Biochemist: The target is a crossover junction endodeoxyribonuclease from Candidatus Roizmanbacteria.

Target sequence: MIILAIDPGVERLGVAILTKKKHAIITCEMSDTIITPKLSSQSARIGLIYRKISAICTKFRPNQIVLERVFFAKNVKTAVAVAQVQGIIYLLGHKLKLEVTEITPNELKSAVTGYGGADKIAIKKMVDLQIKLQRKKRLDDEYDAIACGLAYLLKQRYS

Starting minibinder: RRRLLRRRRRNGGGNTEEDREEREEDIADIRELIRRLEGVLKYLEELIEEAKAKGKDPSRLEGLFANYRFHLEEYKDLLEALEAQ

Computed backbone of the complex, before any changes:
């Protein structure tokens, strides 16, 4: 199984490709942060995100897209912008005949650490223990994407 | 005569060398997974003890621990079966 996990954002978007084989440990084949220029139009930012995610799908050929669901409790402008990014990810999934599954922040934390109030340190530790990561510097956006993919794989096991 | 030279790959049971290589890969993968799961269980024990020390309910963490322990035992049994071949 090859999954594309996405931590959505407009300025910064986390992505990770996770591979789960039969009896093997989960491997992170790639992770990245897609950064869009602040001075670009929203249309140009969305187009860049679409092109980069399309290229990742072409290279790694995932079977599943996993998307962290944005919770809109605080900032309407940010929520709208992120929802537009989520919309293009659903469009891409449709075009490629890939199912898109959403994971909420609370579902992610509960699946990875057993409770919805877990802090980032506990999540990062559980990721490090369960996923074969390549040696490199990682931004928080990359870890958030990797954790999203891990939560999906853990939930599949308990279904 | 040409019918006698049919591909041996198509025989039931597969190629003996191919089967041995796959089993060896599975054994190596399962051993690494067991090590990782043992690390997870150790960390969850620390989180459980931390929750108890703070007077917090550890039951969800204990449930997660039990799930990982169950999977660890399954993989240990599988490893034993593969190594016995």

Structural biologist: Every structure and outcome here is a computed prediction, not a laboratory measurement.

Biochemist: The first mutation is Y68H. The binder's Y68, in helix 2, touches the target's M126 and hydrogen-bonds to Q130. What happens?

Structural biologist: The modelled interaction gets much weaker. H68 leaves both partners and hydrogen-bonds to the target's Y158 instead. In this setting, that apparently does not make up for the larger ring's contacts.

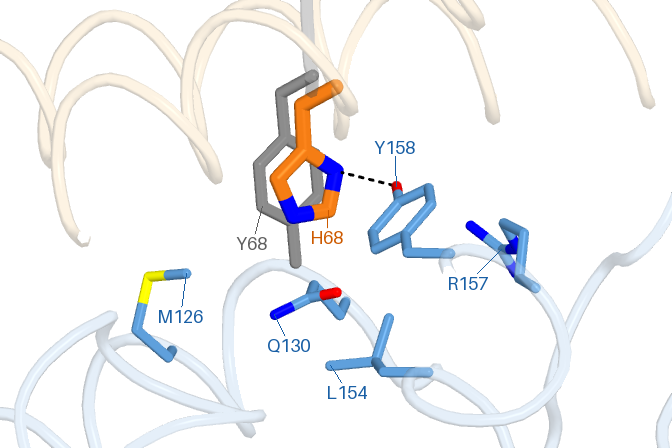
Y68H near target M126, Q130 and Y158, with the old side chain gray, the new one orange and target residues blue. Here and below, any dashes link polar atoms that lie close in one sampled model; the description keeps to bonds found in a majority of the models.

Biochemist: What about L44F, where the binder's helix 1 rests against the target's M126?

Structural biologist: It greatly weakens the modelled interaction, and the binder cannot be placed reliably. The rigid ring may be too bulky for the space leucine fills.

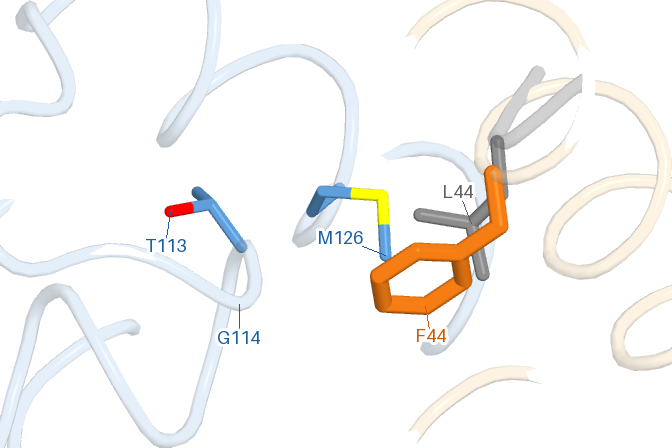
L44F with target T113, G114 and M126.

Biochemist: Next come I30Y, L64Y and Y75H. I30 touches the target's H23, L64 touches T113, and Y75 only grazes H23.

Structural biologist: The modelled interaction is essentially unchanged, so the starting design remains the current lead. Positions 30 and 75 keep their contacts. Y64 spreads over the target's V112, T113 and G114 and hydrogen-bonds to the A111 backbone, while the binder's L44 loses M126. Gains and losses may cancel.

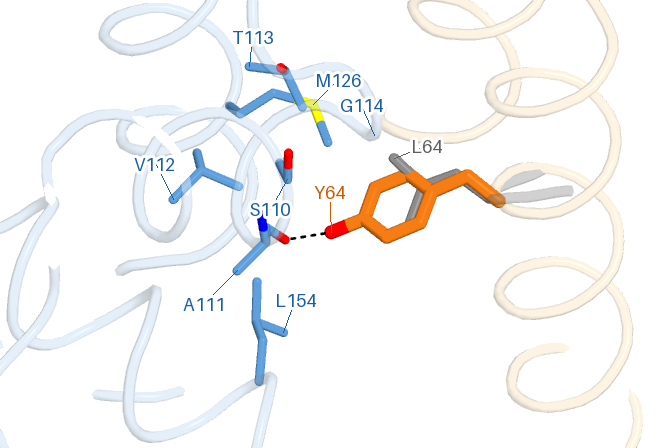
L64Y with target A111, V112, T113 and G114.

Biochemist: And D29Q, G39Y and Y43Q? On the target, D29 meets A24, G39 skims L129, and Y43 lies across A122, K125, M126 and L129.

Structural biologist: Here the modelled interaction is far weaker, with no dependable placement. Glutamine may cover that largely nonpolar patch poorly, or tyrosine may crowd position 39, but the effects cannot be separated.

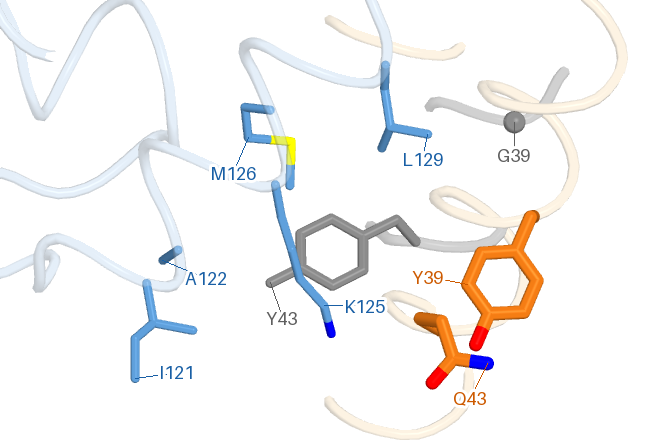
Y43Q and G39Y with target A122, K125, M126 and L129.

Biochemist: Suppose we combine D29T, Y43F and L78N. We have seen what D29 and Y43 touch, and L78 contacts the target's H23.

Structural biologist: Again the modelled interaction weakens sharply, and the binder's position is uncertain. Y43F removes only a hydroxyl, but with two other mutations present, we cannot call that hydroxyl essential.

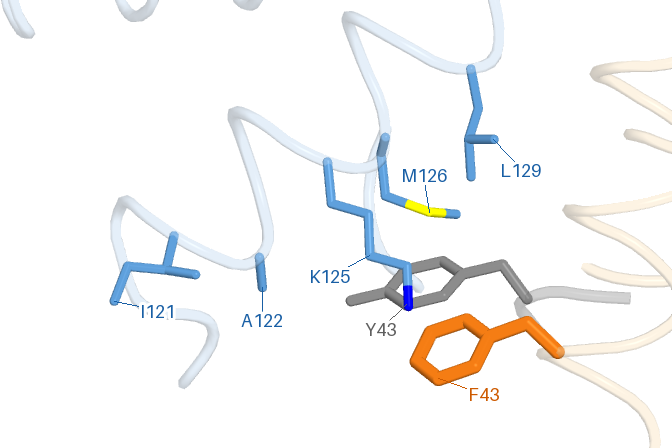
Y43F with target A122, K125, M126 and L129.

Biochemist: How about R36Y, L61H and N67F? R36 touches the target's I25 and hydrogen-bonds to the backbone of D128 and L129. L61 contacts Y115, and N67 contacts Y158.

Structural biologist: The modelled interaction becomes much weaker, and no trustworthy arrangement emerges. Tyrosine cannot reproduce arginine's multiple hydrogen-bond donors, which is one possible cause among the three mutations.

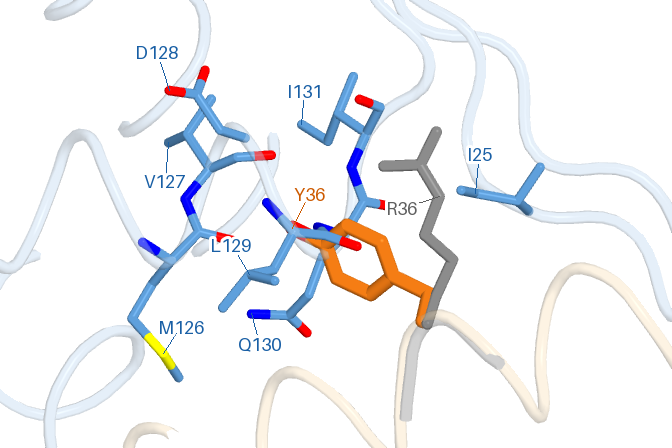
R36Y, laid onto the earlier design's pose, with target I25, D128 and L129.

Biochemist: Then V40L, N67Y and H71W. V40 sits against the target's M126, L129 and Q130, and N67 against Y158. H71 touches R157 and Y158, hydrogen-bonding to the arginine.

Structural biologist: This variant's modelled interaction is far weaker, with the docking unresolved. All three side chains grow, so crowding is plausible.

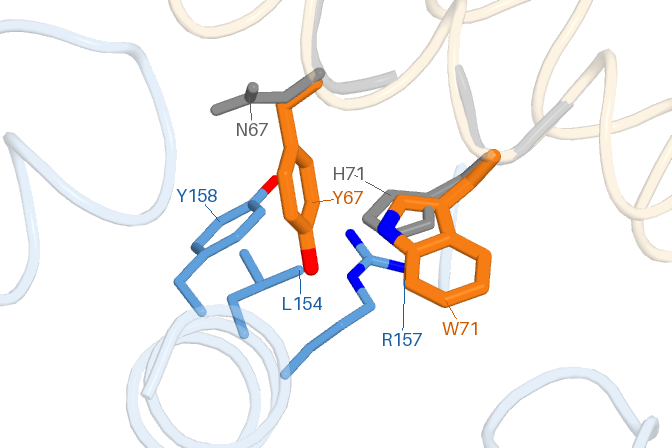
H71W and N67Y, laid onto the earlier design's pose, with target L154, R157 and Y158.

Biochemist: What do D26Y, Y43W and H71W do? D26 forms a salt bridge with the target's K22, while Y43 and H71 have the contacts just described.

Structural biologist: They weaken the modelled interaction severely, leaving no reliable complex to inspect. The acid needed for the salt bridge is gone and two rings are enlarged, and any of these could matter.

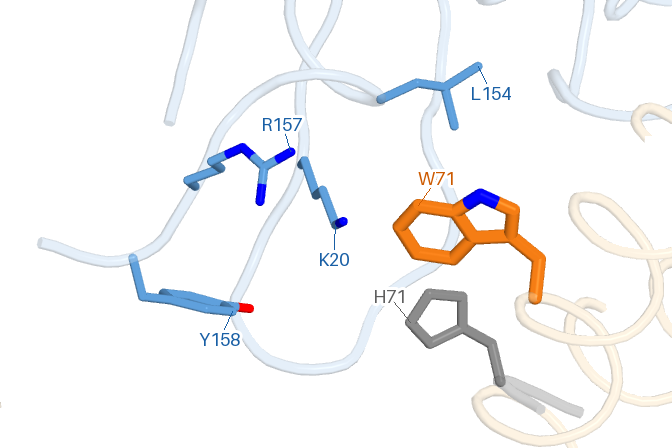
H71W with target L154, R157 and Y158.

Biochemist: Now R10A, I30T and Y68N. The binder's R10 is in a loop with no lasting target contact, I30 touches H23, and Y68 touches M126 and Q130.

Structural biologist: The result is a much weaker modelled interaction. A10 still makes no steady contact, and T30 only brushes H23. N68 swaps its partners for a hydrogen bond to the target's Y158, as histidine does, so the same trade may contribute.

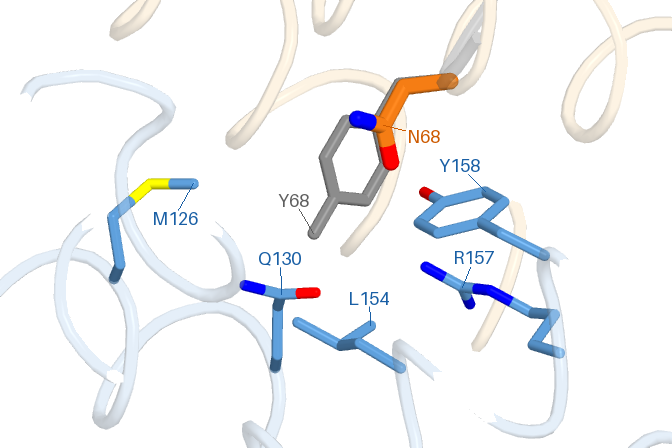
Y68N with target M126, Q130 and Y158.

Biochemist: What about L61R alone? That leucine, in helix 2, contacts the target's Y115.

Structural biologist: The modelled interaction gets stronger, and this variant becomes the current lead. R61 keeps Y115 and adds the target's G114, while the binder's E32 picks up I25. Arginine's long chain and polar tip probably suit this loop, which offers both an aromatic ring and backbone groups.

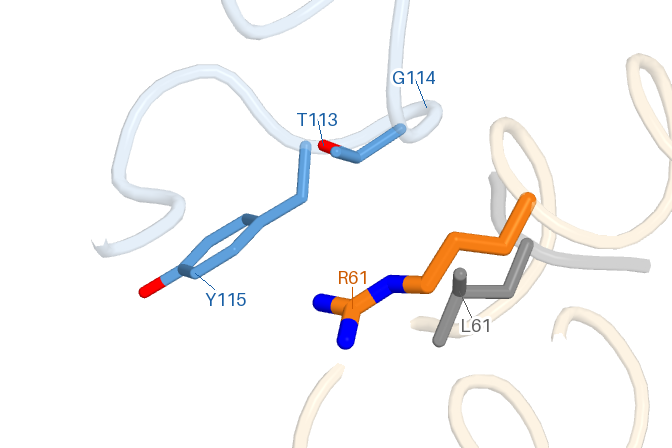
L61R with target T113, G114 and Y115.

Biochemist: Onto that lead go L37Q, Y43V and N67A. L37 has no steady partner, Y43 covers the target's patch from A122 to L129, and N67 touches Y158.

Structural biologist: The modelled interaction weakens a great deal. Q37 just reaches the target's R157 and Y158, and A67 keeps Y158, but V43 loses A122 and the binder's Y68 loses M126. Thinner coverage of this helix may outweigh a new salt bridge from the binder's E46 to K125.

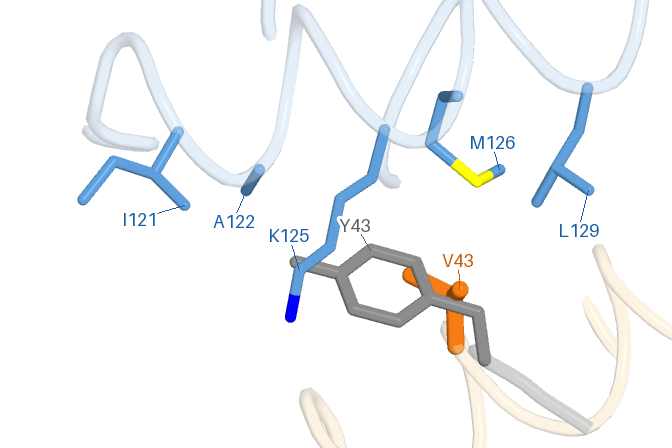
Y43V with target A122, K125, M126 and L129.

Biochemist: And R36K, at the arginine that touches the target's I25 and bonds to the D128 and L129 backbone?

Structural biologist: That makes the modelled interaction much weaker. K36 loses those hydrogen bonds and only grazes the target's L129, Q130 and K132. Since the positive charge is preserved, what counts is probably arginine's reach and its flat guanidinium group, which can donate to several carbonyls at once.

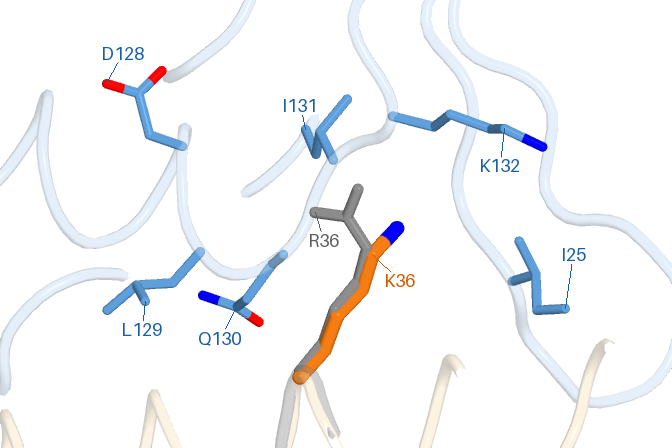
R36K with target D128, L129, Q130 and K132.

Biochemist: Next is R60E. The binder's R60 hydrogen-bonds to the target's S110 and touches G114.

Structural biologist: The modelled interaction strengthens, so R60E joins L61R in the current lead. E60 keeps both contacts. Nearby, the binder's R61 gains a backbone-to-backbone hydrogen bond with G114, and L64 also reaches that glycine. Removing one of two adjacent positive charges may help helix 2 settle against the loop.

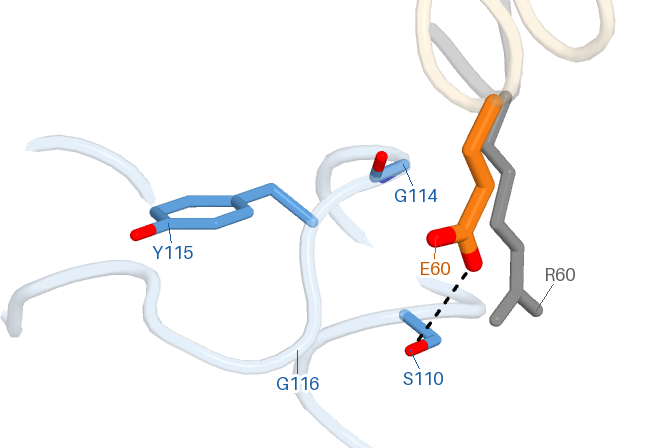
R60E with target S110, G114 and Y115.

Biochemist: What does V40L do by itself in this lead? The valine contacts the target's M126, L129 and Q130.

Structural biologist: It leaves the modelled interaction far weaker. L40 keeps M126 and Q130 but loses L129, and the binder's R36 loses its hydrogen bond to that residue. The longer side chain may displace helix 1, and new salt bridges to the target's K22 do not compensate.

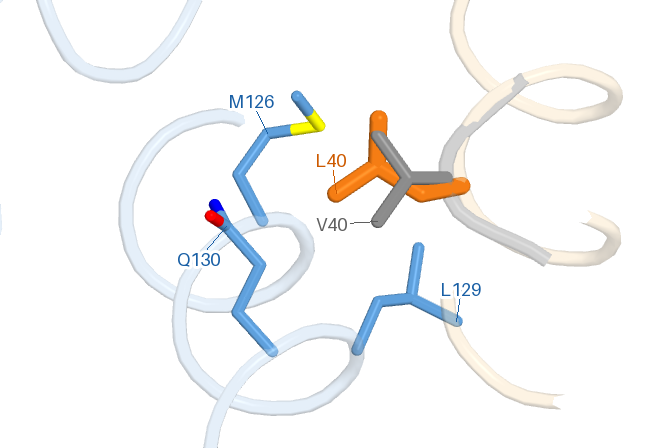
V40L with target M126, L129 and Q130.

Biochemist: Then L4F, Y68H and H71F. L4 is in a loop without steady target contact, Y68 touches M126 and bonds to Q130, and H71 rests against R157 and Y158.

Structural biologist: The modelled interaction gets stronger, and all three are carried forward. F4 still has no steady partner. H68 hydrogen-bonds to the target's Y158, and F71 adds A24 while keeping R157 and Y158. The binder's E22 and D26 form salt bridges with K22, and D26 also bonds to H23.

Y68H alone weakens the starting design's modelled interaction, so its effect may depend on its surroundings. Perhaps H68 and F71 suit Y158 as a pair, but no mutation here can be credited separately.

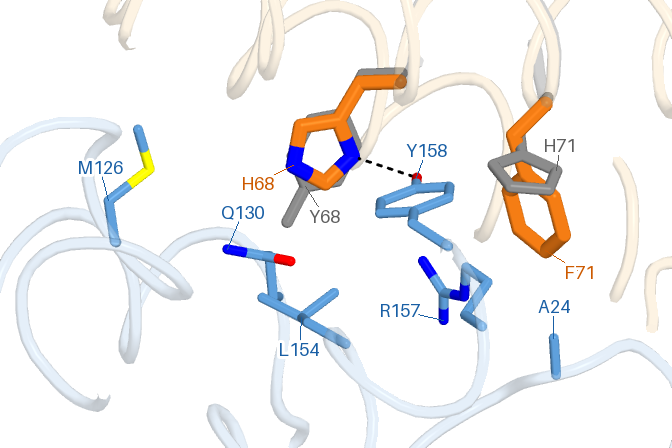
Y68H and H71F with target A24, R157 and Y158.

Biochemist: Which design is best overall?

Structural biologist: That last variant, carrying L4F, R60E, L61R, Y68H and H71F. Its modelled interaction is much stronger than the starting design's, and the interface is predicted with confidence.

Final sequence: RRRFLRRRRRNGGGNTEEDREEREEDIADIRELIRRLEGVLKYLEELIEEAKAKGKDPSEREGLFANHRFFLEEYKDLLEALEAQ

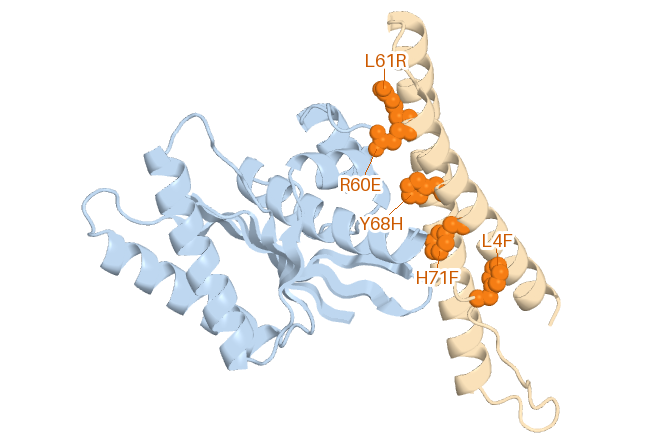
The final complex, with the target pale blue, the binder pale orange and side chains that differ from the start as orange spheres.

Biochemist: So what does this target want from a binder?

Structural biologist: On binder helix 1, the predictions favor arginine at 36 for the target's D128 and L129 backbone. They favor compact, nonpolar V40 and L44 against M126, with Y43 spanning the neighboring patch. Acids at binder positions 22 and 26 complement the target's K22.

On helix 2, they favor E60 and R61 along the target's stretch from S110 to Y115, supported by L64. The binder's H68 and F71 are favored around the target's Y158, though only as part of a combination.

The predictions argue against lysine at 36, leucine at 40, phenylalanine at 44 and shrinking Y68 on its own. Replacing Y43 or putting tryptophan at 71 also looks risky, although those mutations appear only alongside others.